Researcher: How does the starting minibinder sit on its target, a DUF4625 domain-containing protein from Bacteroidota?

Starting design: EEEEEEEEIDDDDGDYSGPRLLNVTVRYYDDDDDGENYTVRVRDPVYFANNEKMEREFREIFGESEDDDDVFQ

Target: MKNYLLAFSFLALLAGCNKDKFQTAPQLTLLEAGNLEVPYGGALRLRLEFTDKEGDVDDTLFIRRVRINQRSTPTVRDSLKIKVPDFPDRNKGEIVLDLTYQNYLISSAAPLNVPNTNPPVKESDSLIYKFVLKDKAGNKSDTLVVNGIVVQRR

This is the structural model for those sequences.
């Protein structure tokens, strides 16, 4: 394509509003969340909105779950990354995650009994989900934090 | 610390070592055709925990630095 290196002084006109580093970083925001108080056996749906200005970038969604139960040290339980399918000529969309009870909401640790309950009640899992979208060039979104997730245990 | 390449077994007792499905739907805006969605199935993320490169990548991604004196190269 006609690339004007010699016309370097004209960069501000065309690419100025679309400069790489800071302007091409993907963005990730929480568009909608289901009920953050998840009943026993339930699931949590998260709808994320993303942007990526390169249209054909193989973005990667990084996901981290942290268990923050009141009576335990916060622990990271899941760390995974998902390749976001490329779609030509598009740079904005949404990612919907269906977090199932057994696999993505409860931790492997057994829940403790809630003190002074009659009949006995198990403590809920309290957790945080964190998300970052990173493009192929290495730019990353701000960390999206979904707080307030409480999952009922039995 | 578990084996990250740990072989998985069906969840017959409630704690896992098997592949875990994660339904992920990606949809791009400005698409009037049929609005097709892509469903991505993701295996158990534990597979990545023992990969030194991935641990480093996750720490960088989420801002968890431990001994990052090589910050500048």
């Amino acid at each position: 394509m006609k690339n004007y290196l010699l016309a370097f002084s004209f960069l501000a006109l065309l690419a100025g509003c679309n400069k790489d580093k800071f302007q091409t970083a993907p963005q990730l925001t929480l568009l909608e969340a289901g009920n953050l108080e998840v009943p026993y056996g339930g699931a949590l749906r998260l709808r994320l909105e993303f942007t990526d200005k390169e249209g054909d970038v193989d973005d990667t969604l990084f996901i981290r779950r942290v268990r923050i139960n009141q009576r335990s040290t916060p622990t990271v339980r899941d760390s995974l990354k998902i390749k976001v399918p490329d779609f030509p000529d598009r740079n904005k969309g949404e990612i919907v995650l269906d977090l199932t009870y057994q696999n993505y909401l409860i931790s492997s640790a057994a829940p403790l009994n809630v003190p002074n309950t009659n009949p006995p009640v198990k403590e809920s899992d309290s957790l945080i989900y964190k998300f970052v979208l990173k493009d192929k060039a290495g730019n990353k979104s701000d960390t999206l934090v979904v707080n307030g997730i409480v999952v009922q245990r039995r | 610390e578990e084996e990250e390449e740990e072989e998985e077994i069906d969840d017959d007792d409630g704690d896992y070592s098997g592949p875990r499905l994660l339904n992920v739907t990606v949809r791009y805006y400005d698409d009037d055709d049929d609005g097709e969605n892509y469903t991505v199935r993701v295996r158990d993320p534990v597979y990545f925990a023992n990969n030194e490169k991935m641990e480093r990548e996750f720490r960088e991604i989420f801002g968890e630095s431990e001994d990052d004196d090589d910050v500048f190269q």

Modeller: Its second strand pairs with the target strand around Val96, while its helix lays Phe58, Ile61 and Phe62 against the target's own Phe62. All structures and binding outcomes here are computed, not measured. Residues belong to the binder unless marked as the target's, and the parent is the best design so far.

Researcher: What does Arg27Gln + Tyr28Gln + Asp31Ser + Glu57Arg do?

Modeller: Predicted affinity falls. The pose shifts, Gln28 loses tyrosine's contacts with target Phe50 and Arg90, and Arg57 forfeits salt bridges to target Lys81 and Lys134. The parent stays.

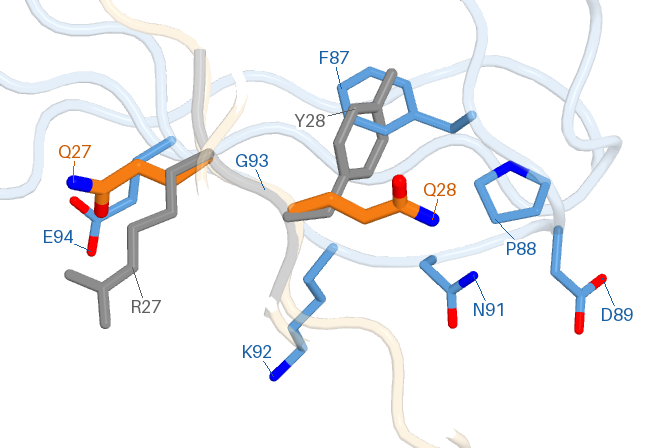
Tyr28Gln and Arg27Gln, old side chains gray and new ones orange, with target residues including Phe87 and Glu94 in blue. In every panel, a dashed line is a polar contact in that particular model; the discussion ignores those that don't recur across predictions.

Researcher: And Arg20Pro + Phe48Arg + Phe72Tyr?

Modeller: Predicted binding is essentially unchanged, so none is kept. Arg48 gains a salt bridge to target Asp78, while Pro20 loses a backbone hydrogen bond to target Tyr104, perhaps an even trade.

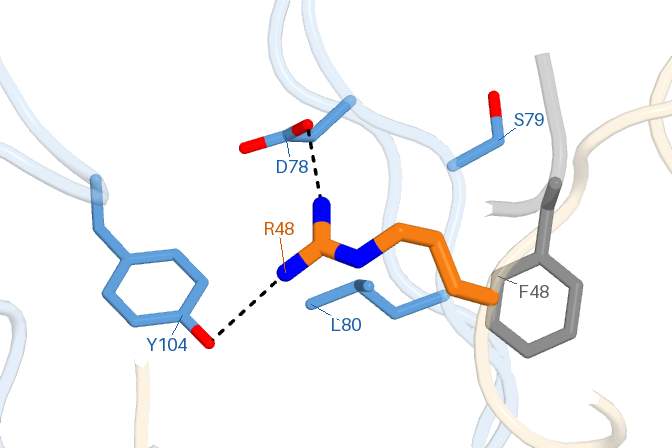
Phe48Arg beside target Asp78 and Leu80, with the old binder laid onto the new pose.

Researcher: What about Thr25Ile + Phe48Arg + Phe58Glu + Ile61Glu?

Modeller: Predicted binding is reduced, and the mutant cannot be placed reliably. Phe58 and Ile61 both cover target Phe62 in the parent, so charges there probably suit it poorly.

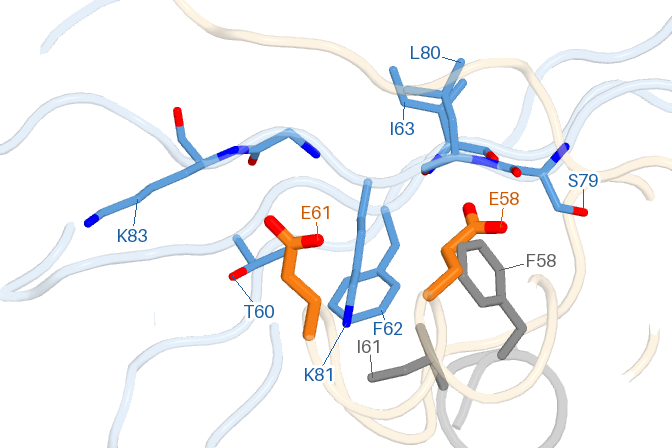
Phe58Glu and Ile61Glu laid onto the parent's pose, near target Phe62 and Leu80.

Researcher: How does Arg27Pro + Tyr38Thr + Phe48Leu fare?

Modeller: Predicted affinity falls sharply, leaving the pose uncertain. Arg27 normally pairs its backbone with target Glu94. Proline lacks an amide hydrogen and may disrupt that strand.

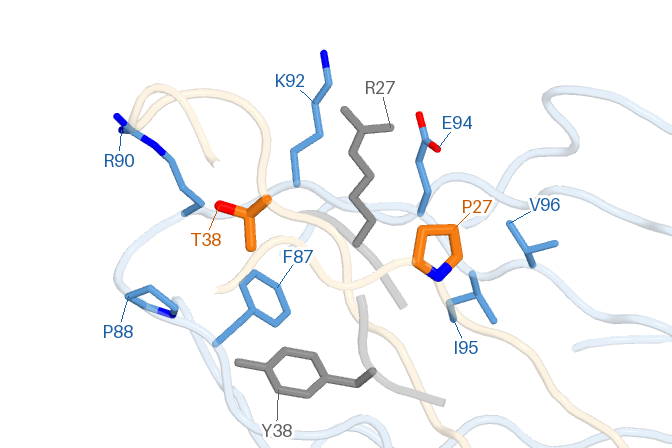
Arg27Pro and Tyr38Thr near target Phe87 and Glu94.

Researcher: And Glu36Ile + Asp44Val + Gln73Glu?

Modeller: Predicted affinity rises, making this mutant the parent. In a shifted pose, Val44 rests on target Ile82 and Pro85, where aspartate has no lasting contact. That hydrophobic match plausibly helps, as the other swaps make no steady contact.

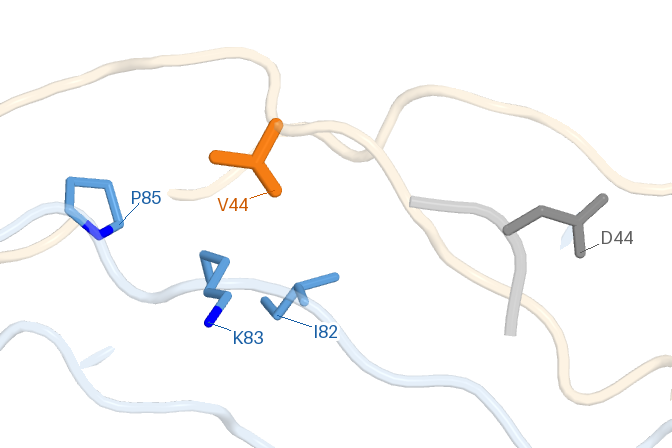
Asp44Val by target Ile82 and Pro85, with the old binder laid onto the new pose.

Researcher: What comes of Arg27Glu + Tyr47Lys + Phe58Trp + Phe72Tyr?

Modeller: Predicted binding is greatly reduced. Glu27 turns a salt bridge with target Glu94 into a meeting of like charges, Lys47 loses backbone pairing with target Lys81, and the bulkier Trp58 leaves target Phe62.

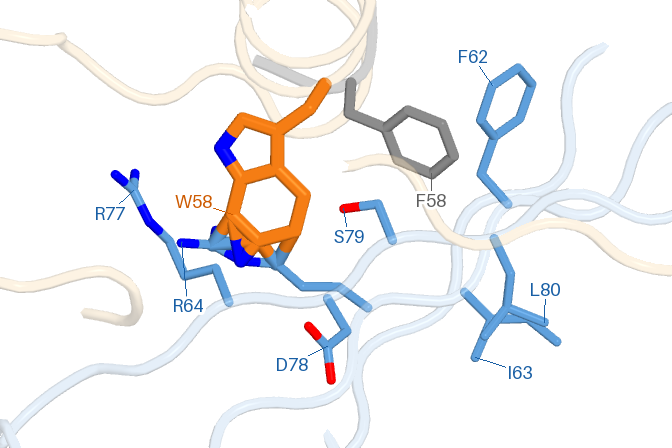
Phe58Trp near target Phe62 and Ser79.

Researcher: What about Asp15Gln + Pro19Arg + Tyr29Leu + Ile61Asp?

Modeller: Predicted affinity falls steeply, with no dependable pose. Likely costs include Tyr29's hydrogen bond to target Glu94 and Ile61's nonpolar contacts with target Phe62 and Val132.

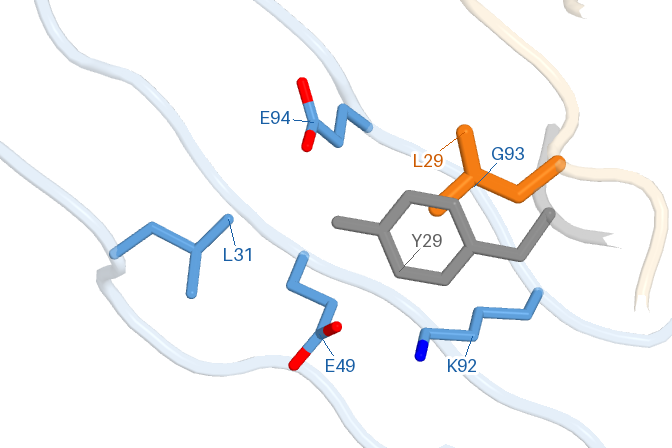
Tyr29Leu near target Glu49, Lys92 and Glu94.

Researcher: And Leu22Phe + Tyr29Thr + Pro45Phe + Ala49Leu?

Modeller: Again predicted binding is much reduced, and the placement is unclear. Threonine may be too short to replace Tyr29's ring along target Lys92, Gly93 and Glu94, though the other swaps could contribute.

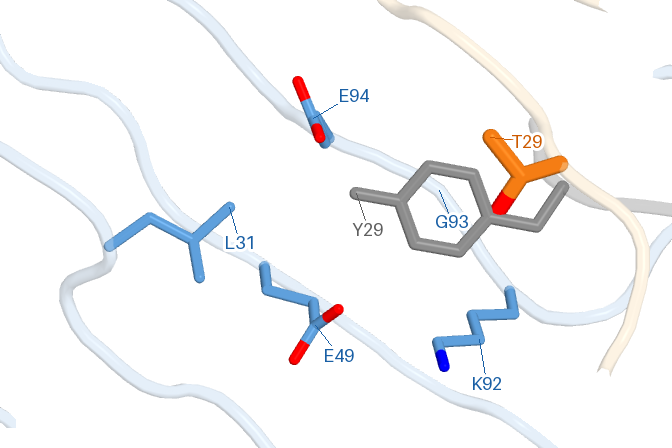
Tyr29Thr beside target Lys92, Gly93 and Glu94.

Researcher: How does Pro19Leu + Ile61Glu + Val71Ile + Phe72Tyr fare?

Modeller: There is a large fall in predicted affinity. Glu61 gains salt bridges to target Lys134 and Lys140 but leaves target Val132, and Leu19 loses proline's contacts with target Asn103 and Tyr104. The charge pairs apparently cannot repay the lost packing.

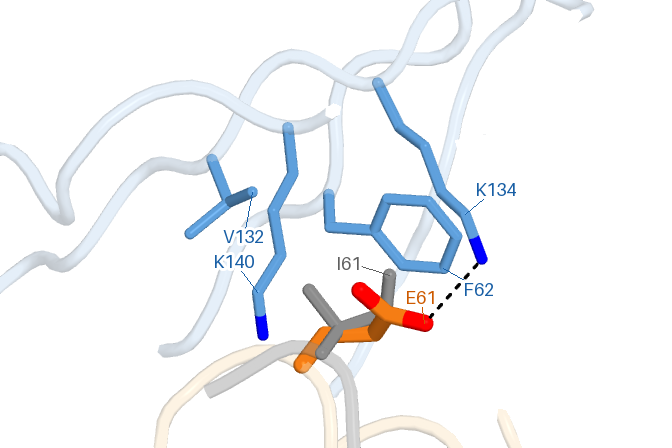
Ile61Glu among target Phe62, Val132, Lys134 and Lys140.

Researcher: What about Arg20Pro + Thr25Ile + Asn37Asp + Phe72Tyr?

Modeller: Predicted binding is improved, and all these swaps carry forward. Asp37 adds a salt bridge to target Arg90. Ile25 keeps threonine's backbone pairing and packing with target Val96, perhaps offering a better nonpolar match.

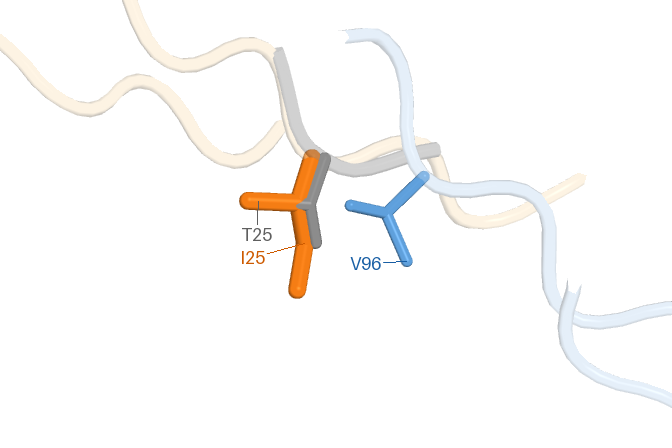
Thr25Ile beside target Val96.

Researcher: And Asn23Lys + Arg27His + Asn50Lys + Phe58Met?

Modeller: This mutant's predicted affinity falls. His27 keeps the backbone bond to target Glu94 but loses the salt bridge. Met58 touches the same residues as phenylalanine, so its contacts reveal no cost.

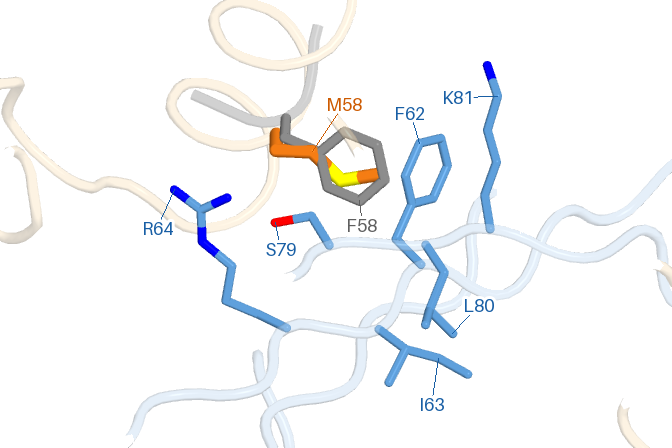
Phe58Met near target Phe62, Leu80 and Lys81.

Researcher: What does Arg27Glu + Asp30Asn + Phe58Asp do?

Modeller: Predicted binding is strongly reduced. Glu27 pairs with target Arg47 but faces the negative target Glu94. Asp58 takes over Glu64's salt bridge to target Arg64, giving up the ring's contacts with target Phe62, Leu80 and Lys81.

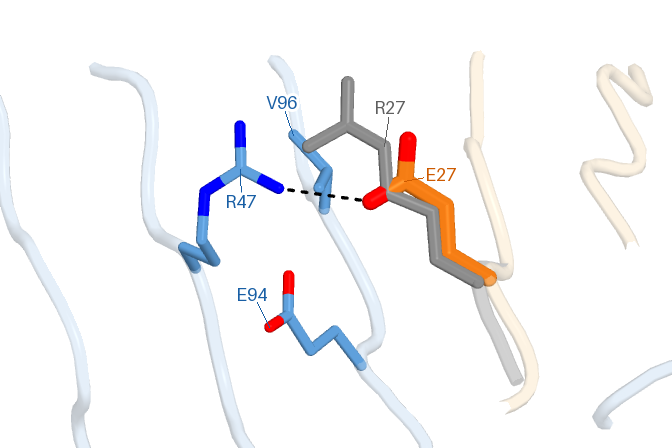
Arg27Glu near target Arg47, Glu94 and Val96.

Researcher: And Phe48Arg + Phe58Asp + Glu73Gln?

Modeller: Predicted affinity falls. Arg48 forms a salt bridge with target Asp78, but Asp58 again trades aromatic packing for polar contacts, which is the likelier cause.

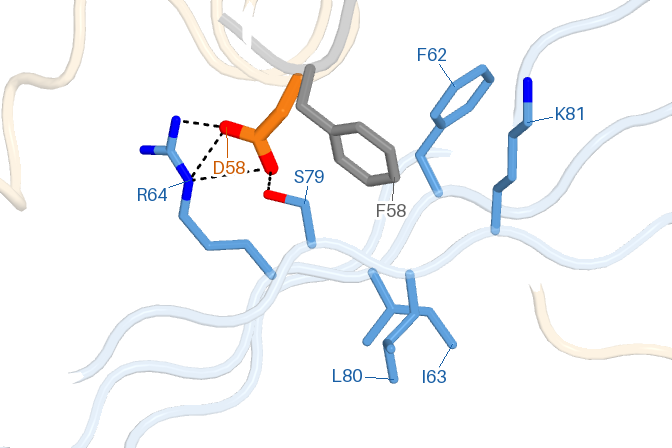
Phe58Asp near target Phe62, Arg64 and Ser79.

Researcher: What comes of Glu7Ile + Asp13Met + Asp31Pro + Glu55Arg?

Modeller: Predicted affinity rises, giving a new parent. Pro31 now lies against target Arg90, as does Tyr38, and Tyr29 gains a hydrogen bond to target Glu49. Proline may steady the loop. The other new side chains make no lasting contact, so their part is unexplained.

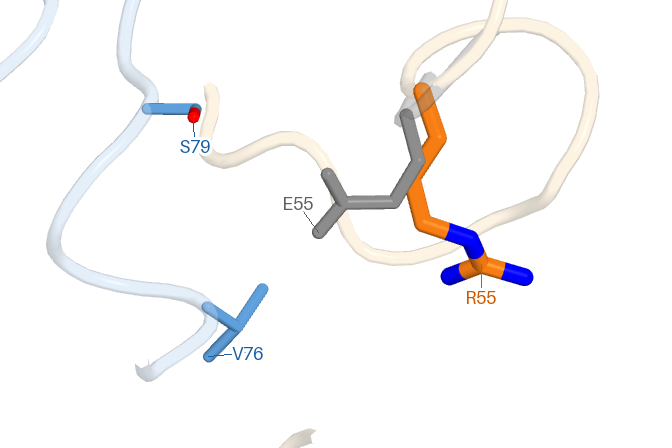
Glu55Arg with target Val76 and Ser79.

Researcher: How does Ile7Val + Leu22Gln + Tyr29Leu + Ile36Phe fare?

Modeller: Predicted binding is reduced. Leu29 retains backbone pairing but lacks tyrosine's hydrogen bonds to target Glu49 and Glu94. Gln22 gains hydrogen bonds while losing leucine's contact with target Ile82.

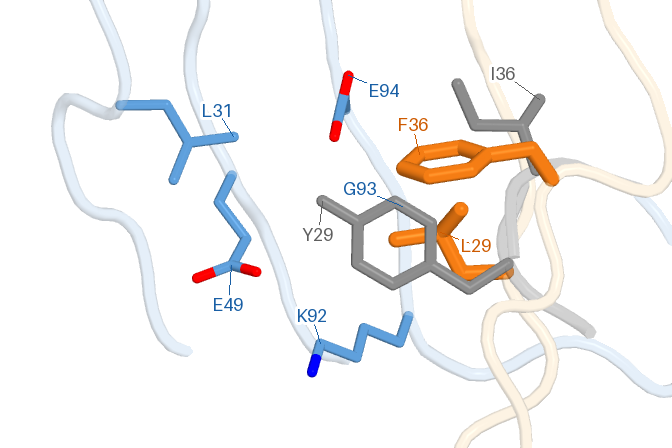
Tyr29Leu and Ile36Phe with target Glu49, Lys92 and Glu94.

Researcher: And Glu60Arg + Val71Glu + Glu73Gln?

Modeller: Predicted binding is about the same, and the parent stays. Position 60 bonds to target Lys140 through its backbone, which arginine preserves, and the other positions have little contact to lose.

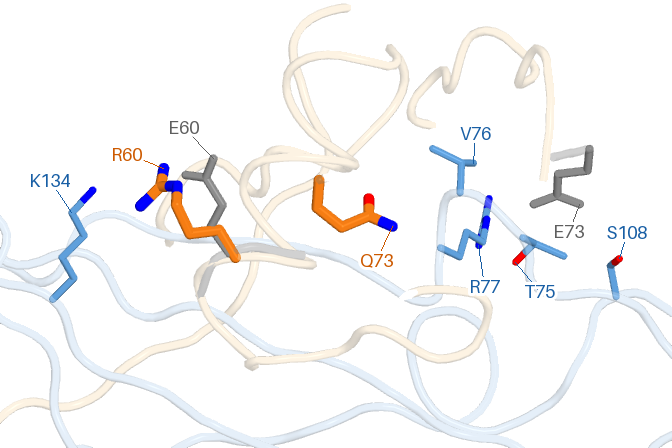
Glu60Arg and Glu73Gln with target Thr75, Val76, Arg77 and Lys134.

Researcher: Which design is best overall?

Modeller: The one combining Glu36Ile + Asp44Val + Gln73Glu, then Arg20Pro + Thr25Ile + Asn37Asp + Phe72Tyr, then Glu7Ile + Asp13Met + Asp31Pro + Glu55Arg. Its predicted binding is greatly improved over the start, and its interface is modelled with confidence.

Final design: EEEEEEIEIDDDMGDYSGPPLLNVIVRYYDPDDDGIDYTVRVRVPVYFANNEKMRREFREIFGESEDDDDVYE

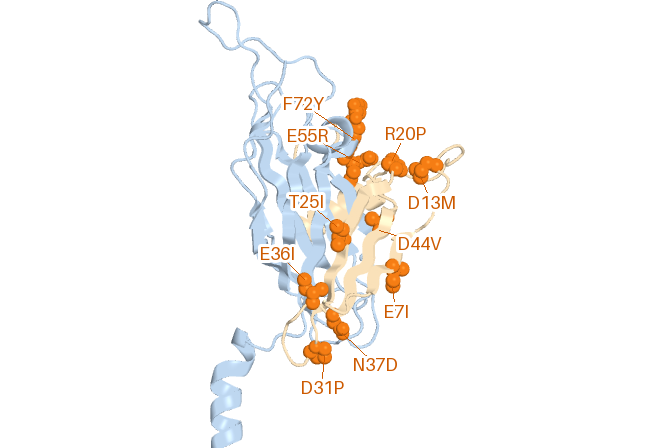
The final complex, target pale blue and binder pale orange, with side chains that differ from the start as orange spheres.

Researcher: What does this target want from a binder?

Modeller: Swaps come in groups, so single preferences are inferences. The predictions favor an unbroken strand paired with the target's, carrying Ile25 on target Val96, a positive Arg27 beside target Glu94, an aromatic Tyr28 against target Phe50 and Phe87, and Tyr29's ring and hydroxyl by target Glu49 and Glu94.

They also favor hydrophobic helix residues, Phe58, Ile61 and Phe62, over the patch around target Phe62, and nonpolar Leu22 and Val44 on target Ile82. Target Arg90 appears well served by an acidic Asp37, with Pro31 and Tyr38 alongside.

They disfavor proline or glutamate at position 27, smaller side chains in place of Tyr28 or Tyr29, and every tested replacement of Phe58 or Ile61. Mutants with acids at those two helix positions lose predicted affinity even when new salt bridges form.